Scientist: The target is a DUF385 domain-containing protein from a Myxococcales bacterium.

Target sequence: MIRSRTLSSIDSMNLALVRLLHIPVLHWLASAGLMTISLRGRRSGRSFRFPVGYHDQSDAVIVLVSDAKGRQWWRNFESPWPATLQIRGGARDMIGEVLDPGTAEFARRVGDFFARAAFLPRIFGVEFDPTRGLGQEQMKTLGDTAAAVRFRVVDSSEGGVD

Starting minibinder: DMEEVVERAFKIADILLRVLAKKLPELSPEQAEKVYELAIDFGIAIFFGGDEDEYEDLIEKFEKYVEENPEVFEEVLKEQ

Modelled complex:
Amino acid sequence: MIRSRTLSSIDSMNLALVRLLHIPVLHWLASAGLMTISLRGRRSGRSFRFPVGYHDQSDAVIVLVSDAKGRQWWRNFESPWPATLQIRGGARDMIGEVLDPGTAEFARRVGDFFARAAFLPRIFGVEFDPTRGLGQEQMKTLGDTAAAVRFRVVDSSEGGVD
Amino acid sequence: DMEEVVERAFKIADILLRVLAKKLPELSPEQAEKVYELAIDFGIAIFFGGDEDEYEDLIEKFEKYVEENPEVFEEVLKEQ
């Protein structure tokens, strides 16, 4: 007698676990902030405008990028580059810059974002404890697969005094 | 048209979430997995800055799945 149903029952049980693991998707669509970013491509000069998730951290707006190697738009910010962020009906002209994954700032900014949106660590394939922050293992994984872009206001005070 | 595909993607994401909220107990394991996978794929495209090609591919996958599984979506689509 063939026991393929036994294998199917195990697969069904694994599928039920997959369902439960995906419930957080519903929460991120409801709880995550979305904005529209507008930028000109550094090489092409073309204008780009699209939605993206963000975290307003008071002194900066942080954007995370999953599967970063497969996406191009964030590469414009590998050096400081202008963009306009449209958040809650207000436009903000800002300078974006990719954060170095090996730095304490990356760990703090990404950790704060993960604490705000608790399902994000799973999307990036890392375990996250908000009381401990990101450890070396998590930082290595994020460095291989993710990017983080920091947006800050244009600092007009650098125009100096006379 | 990027604005058009984004608007469509948000509508599809809402449909997928409403199916999960209302019909999950009635779905087979395979149906539930597919609806979850689609919802995640749209969410990822929206949250991480998907391009027009990515949105168009996802919309096509969704529309094909609805065509093949009308019973999964019938009630939700009638509610608007």
């Amino acid at each position: 007698m063939i026991r393929s149903r036994t294998l199917s029952s195990i697969d069904s049980m694994n599928l039920a676990l997959v369902r439960l693991l995906h419930i957080p998707v519903l929460h991120w669509l409801a709880s995550a902030g979305l904005m529209t970013i507008s930028l000109r491509g550094r090489r092409s000069g073309r204008s780009f405008r699209f939605p993206v998730g963000y975290h307003d951290q008071s002194d900066a707006v942080i954007v995370l990028v999953s599967d970063a190697k497969g996406r191009q738009w964030w590469r414009n910010f590998e050096s400081p580059w202008p963009a306009t962020l449209q958040i809650r009906g207000g436009a903000r002209d800002m300078i974006g810059e990719v954060l170095d994954p090996g730095t304490a700032e990356f760990a703090r900014r990404v950790g704060d974002f993960f604490a705000r949106a608790a399902f994000l660590p799973r999307i990036f394939g890392v375990e996250f404890d908000p009381t401990r922050g990101l450890g070396q293992e998590q930082m290595k994984t994020l460095g291989d697969t993710a990017a983080a872009v920091r947006f800050r206001v244009v600092d007009s005070s650098e125009g100096g005094v006379d | 048209d990027m604005e058009e595909v984004v608007e469509r993607a948000f509508k599809i994401a809402d449909i997928l979430l409403r199916v999960l909220a209302k019909k999950l107990p009635e779905l087979s394991p395979e149906q539930a997995e597919k609806v979850y996978e689609l919802a995640i794929d749209f969410g990822i495209a929206i949250f991480f800055g998907g391009d027009e090609d990515e949105y168009e591919d996802l919309i096509e996958k969704f529309e094909k799945y609805v065509e093949e599984n009308p019973e999964v979506f019938e009630e939700v689509l009638k509610e608007q």

Colleague: Every structure and effect on binding here is a computed prediction, presumably a reasonable guess, but not a measurement.

Scientist: The first candidate changes binder tyrosine 36 to isoleucine and isoleucine 40 to leucine. How does it fare?

Colleague: It is superior by the score and becomes the template for further mutations. In helix 2, Ile36 meets target His22, whereas tyrosine lay against Arg19 and Ile23. Leu40 keeps target Val25 but loses His22. These aliphatic side chains may fit this largely nonpolar patch better, though neither earns separate credit.

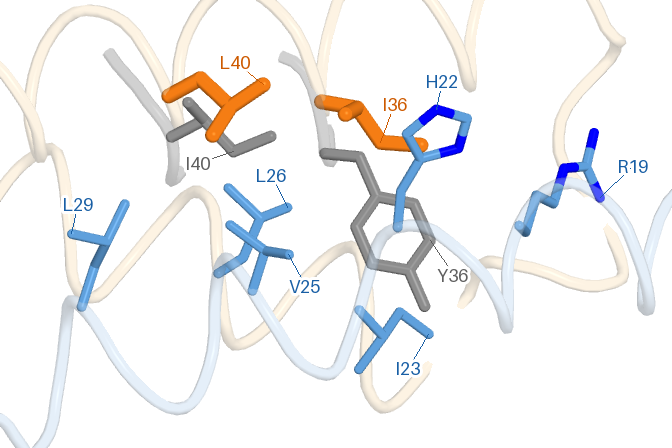
Tyrosine 36 to isoleucine and isoleucine 40 to leucine, old side chains gray and new orange, with target Arg19, His22, Ile23 and Val25 in blue. Throughout, dashed lines are the polar contacts of just the one model drawn; the text follows the consensus of the predictions, so the two can differ.

Scientist: What about glutamate 3 to aspartate with leucine 27 to methionine?

Colleague: The score is about level, so the template stays. In helix 1, Asp3 forms a salt bridge with target Arg49, which glutamate only grazed. Loop position 27 has no lasting contact either way.

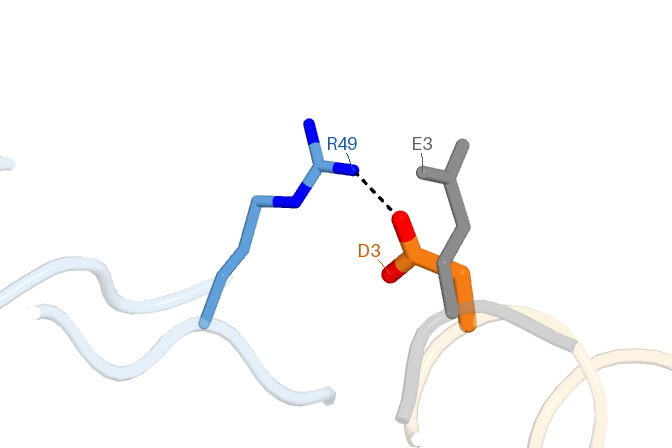
Glutamate 3 to aspartate beside target Arg49.

Scientist: And valine 6 to serine with phenylalanine 47 to tyrosine?

Colleague: This pair is superior by the score, and both carry forward. Ser6 only brushes target Pro51, where valine packed. In helix 2, Tyr47 keeps the backbone hydrogen bond to target Gly53, trades Phe119 and Leu120 for Trp28 and Leu34, and adds hydrogen bonds to Arg116 and the Tyr54 backbone. Its hydroxyl plausibly helps by satisfying polar groups in a greasy pocket, but Ser6 may contribute.

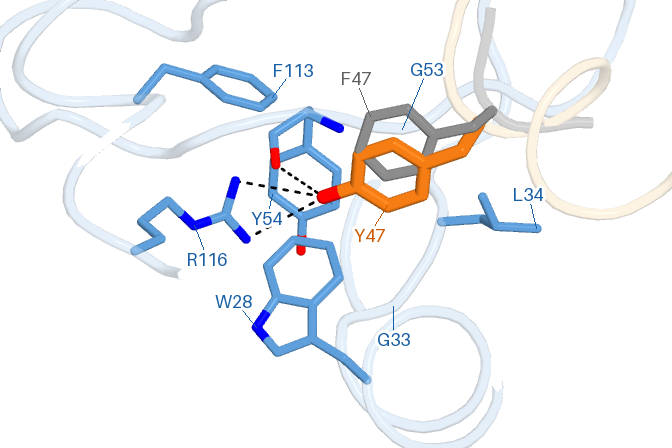
Phenylalanine 47 to tyrosine among target Trp28, Gly53, Tyr54 and Arg116.

Scientist: How about alanine 13 to phenylalanine and arginine 18 to glutamine?

Colleague: It is roughly tied by the score, and neither is kept. Both sit in helix 1, where Phe13 merely skims target Leu26 and Leu29, and position 18 still has no stable partner on the target.

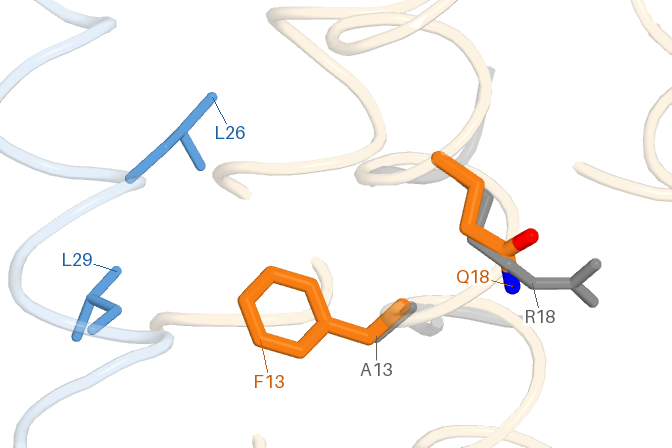
Alanine 13 to phenylalanine and arginine 18 to glutamine, with target Leu26 and Leu29.

Scientist: Suppose arginine 18 to glutamine comes with tyrosine 47 to histidine.

Colleague: That is inferior by the score. His47 retains target Trp28 and Gly53 but loses the other packing and the bonds to Tyr54 and Arg116. Since Gln18 stays off the interface and was tolerated before, the smaller, more polar ring is the likelier cause.

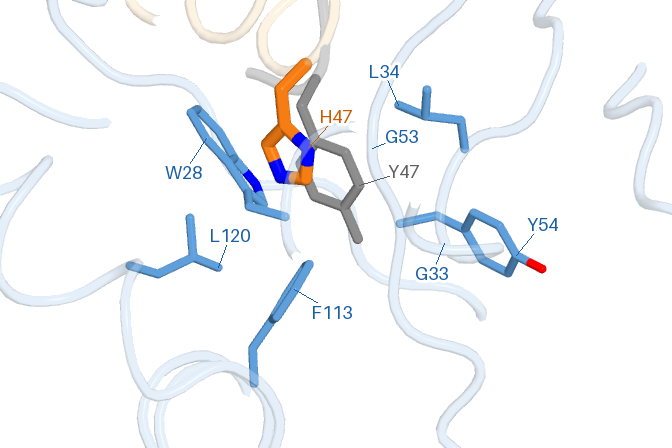
Tyrosine 47 to histidine near target Trp28, Leu34 and Gly53.

Scientist: What do glutamate 3 to tyrosine and aspartate 51 to threonine do?

Colleague: They leave the candidate far inferior by the score. Tyr3 touches target Arg49 without the template's salt bridge, and loop residue Thr51 lets go of target Arg71. The binder shifts, and its Tyr47 loses two hydrogen bonds. Removing acids beside arginines may be costly.

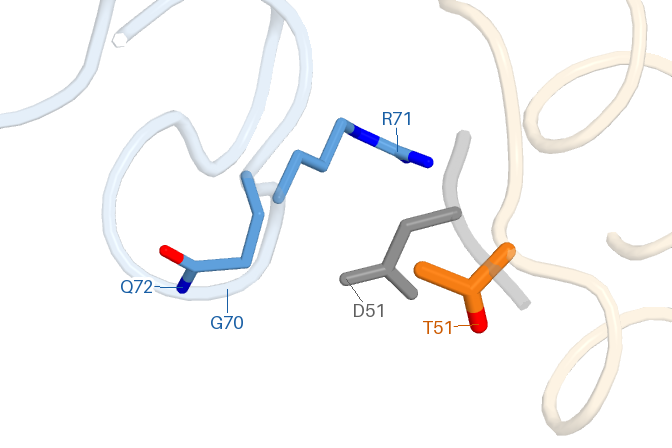
Aspartate 51 to threonine beside target Gly70, Arg71 and Gln72.

Scientist: Next are glutamate 7 to tyrosine, phenylalanine 10 to tryptophan and phenylalanine 48 to aspartate.

Colleague: By the score, this is far inferior. Position 7 stays off the target, while Trp10 keeps target Leu34 and adds Pro51. Binder Phe48 nestled among target Leu64, Phe113, Leu120, Ile123 and Phe124. Asp48 abandons them, instead bonding to Ser66 and Asp67 and forming a salt bridge with Arg71. Polar bonds apparently cannot replace that hydrophobic burial.

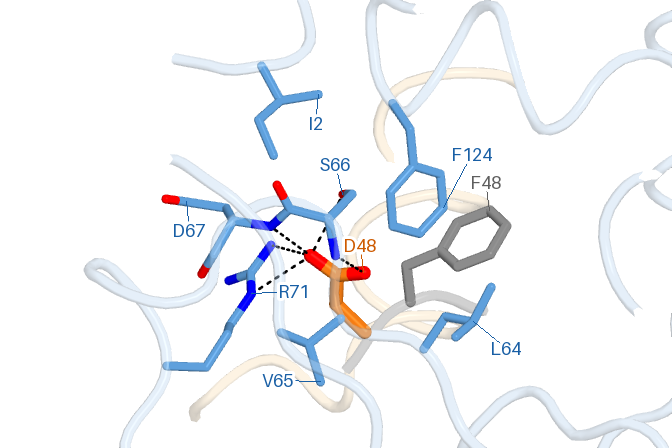
Phenylalanine 48 to aspartate among target Leu64, Ser66, Asp67 and Arg71.

Scientist: And methionine 2 to tyrosine, glutamate 3 to valine and phenylalanine 48 to histidine?

Colleague: Far inferior by the score. The binder cannot be placed reliably, so its new contacts are unknown. In the template, Met2 rests on the target's Phe48 and Phe50, Glu3 pairs with target Arg49, and binder Phe48 fills the hydrophobic pocket. Disturbing any could matter.

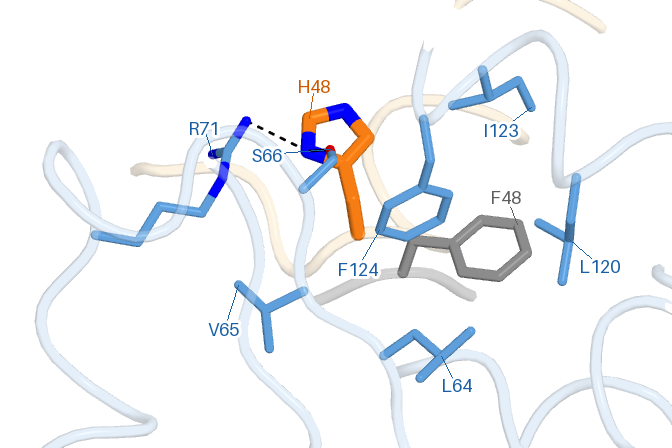
Phenylalanine 48 to histidine with target Leu64, Leu120, Ile123 and Phe124.

Scientist: What happens with leucine 40 to isoleucine and tyrosine 47 to leucine?

Colleague: The result is far inferior by the score. Ile40 loses target Val25. Leu47 keeps target Trp28, Leu34 and the Gly53 backbone bond, but gives up Leu29, Ala32, Phe113, Tyr54 and Arg116. Hydrophobicity alone seems insufficient there, though Ile40 may share the blame.

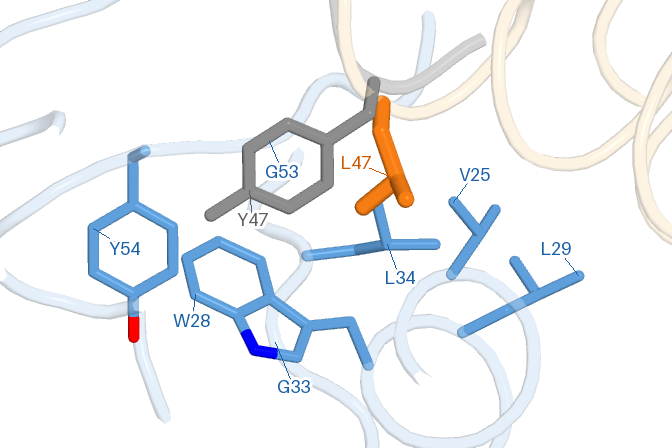
Tyrosine 47 to leucine near target Trp28, Leu34 and Gly53.

Scientist: Consider leucine 27 to arginine with leucine 40 to valine.

Colleague: That candidate is far inferior by the score. Arg27 finds no steady partner. Val40 hardly reaches target Leu26, whereas leucine covered His22, Val25 and Leu26, so valine is probably too short.

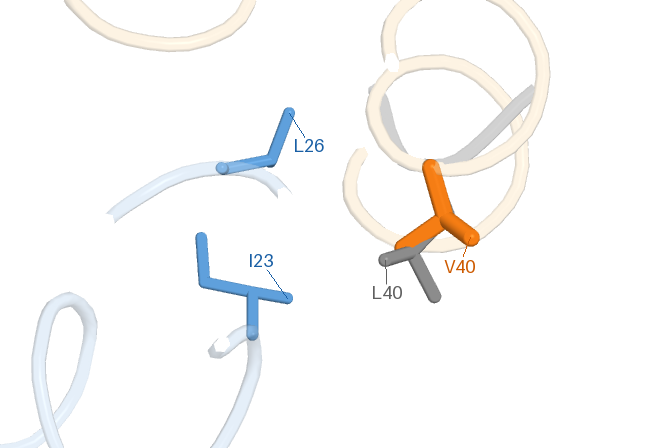
Leucine 40 to valine near target Ile23 and Leu26, with the old binder overlaid on the new pose.

Scientist: And glutamate 7 to leucine with leucine 40 to glutamine?

Colleague: It comes out far inferior by the score. Position 7 remains out of contact, Gln40 loses all of leucine's packing, and the binder moves. Glutamine has the length, but its amide presumably suits this oily surface poorly.

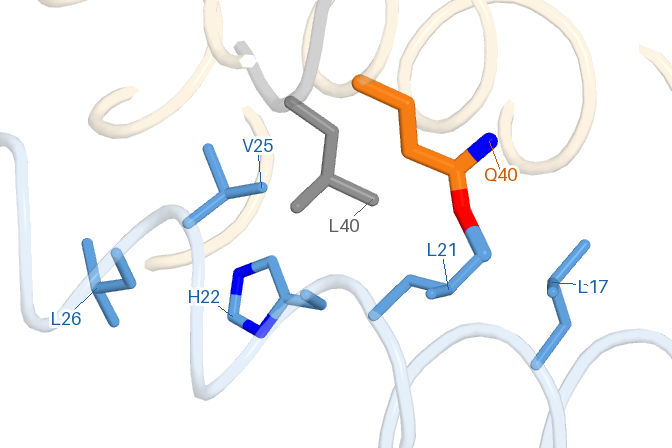
Leucine 40 to glutamine near target His22, Val25 and Leu26.

Scientist: How do aspartate 1 to glutamate, alanine 39 to methionine and glycine 49 to aspartate fare?

Colleague: Together they are far inferior by the score, with no trustworthy placement. Asp1 had no regular contact, Ala39 sat against target Leu26, and the backbone of loop residue Gly49 hydrogen-bonded to target Trp73. Larger side chains might crowd either of those two sites.

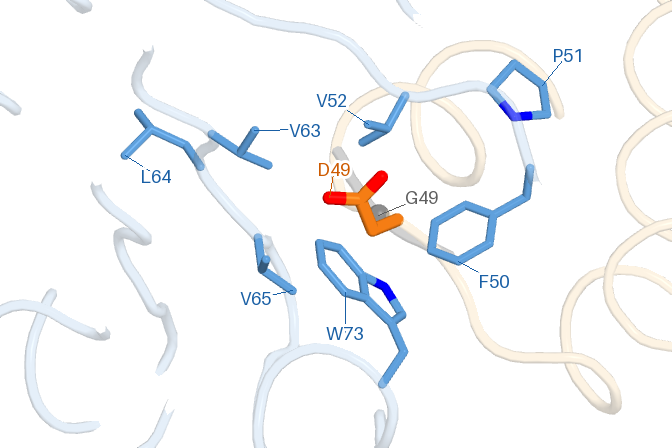
Glycine 49 to aspartate, overlaid on the template's pose, near target Val52, Val65 and Trp73.

Scientist: What of methionine 2 to phenylalanine with glutamate 3 to aspartate?

Colleague: By the score, it is far inferior. Phe2 keeps target Phe48 and Phe50, while Asp3 exchanges the salt bridge to target Arg49 for a bond to its backbone. Binder Tyr47 also loses its bond to target Tyr54. Asp3 was tolerated on an earlier template, so these contacts do not fully explain the drop.

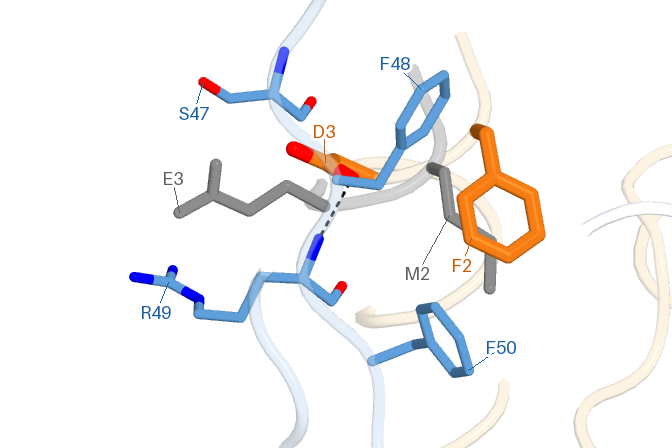
Methionine 2 to phenylalanine and glutamate 3 to aspartate beside target Phe48, Arg49 and Phe50.

Scientist: Suppose aspartate 53 to glutamate joins leucine 40 to isoleucine and tyrosine 47 to leucine.

Colleague: That too is far inferior to the template by the score. Position 53, in helix 3, engages the target in neither form. Ile40 now loses target His22, and Leu47 again lacks tyrosine's wider packing and extra hydrogen bonds.

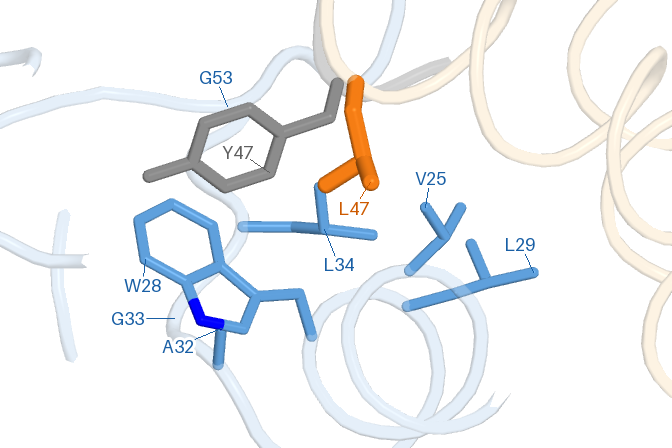
Tyrosine 47 to leucine among target Trp28, Ala32, Leu34 and Gly53.

Scientist: And proline 29 to methionine with glycine 49 to glutamate?

Colleague: The pair is far inferior by the score, and its docking is uncertain. Pro29, in helix 2, has no persistent contact in the template. Both candidates with an acid replacing Gly49 behave alike, hinting that this loop needs glycine's size or flexibility, although neither isolates it.

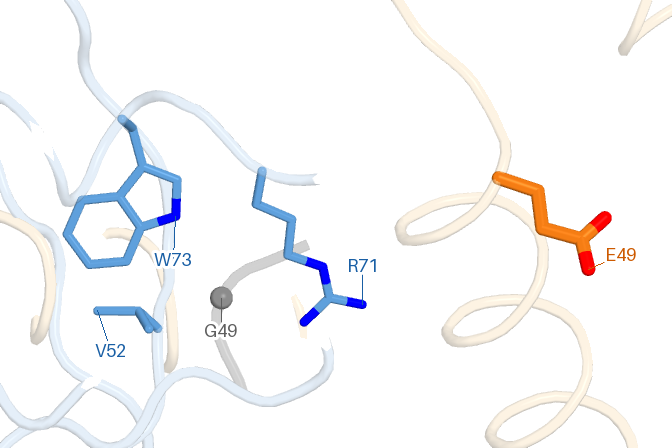
Glycine 49 to glutamate, overlaid on the template's pose, near target Val52, Arg71 and Trp73.

Scientist: What about phenylalanine 10 to methionine, isoleucine 44 to leucine and glycine 50 to alanine?

Colleague: This candidate is superior by the score and becomes the template. Met10 keeps target Leu34 and adds Pro51, which binder Ser6 now also presses against. Leu44 keeps target Ile123 and adds Leu29. Ala50, like glycine, only grazes target Arg71 and Trp73. Closer nonpolar fit may explain the gain, but the contributions cannot be separated.

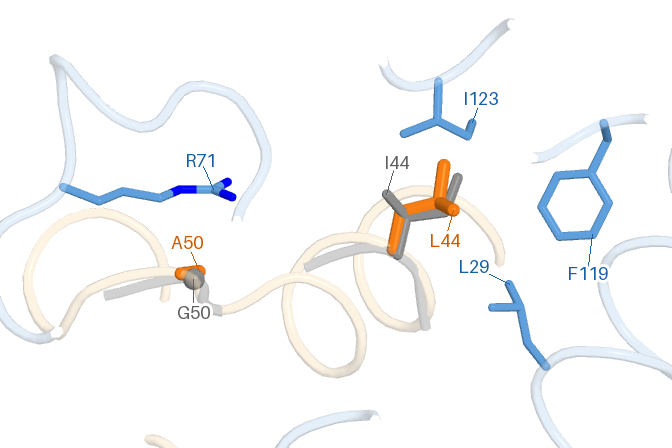
Isoleucine 44 to leucine and glycine 50 to alanine, with target Leu29, Arg71 and Ile123.

Scientist: Which design is best overall?

Colleague: That last template, far superior to the start by the score and with a confidently predicted interface. It carries Ser6, Met10, Ile36, Leu40, Leu44, Tyr47 and Ala50.

Its sequence: DMEEVSERAMKIADILLRVLAKKLPELSPEQAEKVIELALDFGLAIYFGADEDEYEDLIEKFEKYVEENPEVFEEVLKEQ

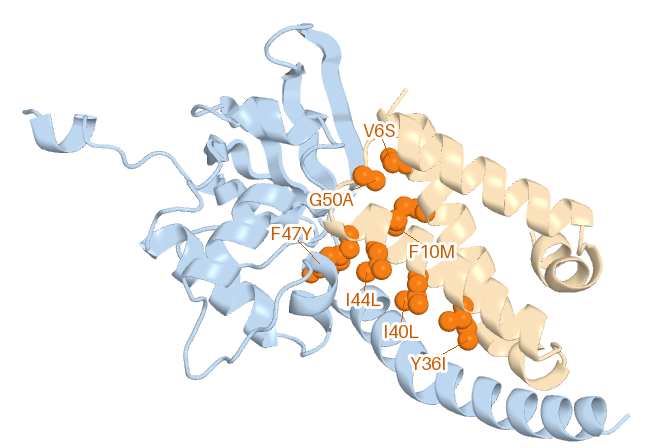
The final complex, target pale blue and binder pale orange, with side chains that differ from the start as orange spheres.

Scientist: So what does this target want from a binder?

Colleague: The predictions favor two aromatic anchors on helix 2: Tyr47, packing while hydrogen-bonding to target Gly53, Tyr54 and Arg116, and Phe48, buried among target Leu64, Leu120 and Phe124. They favor aliphatic Ile36, Leu40 and Leu44 along the target's His22 to Leu29 stretch, and flexible, nonpolar Met10 against target Leu34 and Pro51. At the edges, the favored design keeps acidic Glu3 by target Arg49, and Asp51 and Glu54 by target Arg71.

Although the mutations came in groups, the predictions argue against histidine or leucine at binder position 47, polar replacements at 48, short or polar residues at 40, and acids in place of Gly49.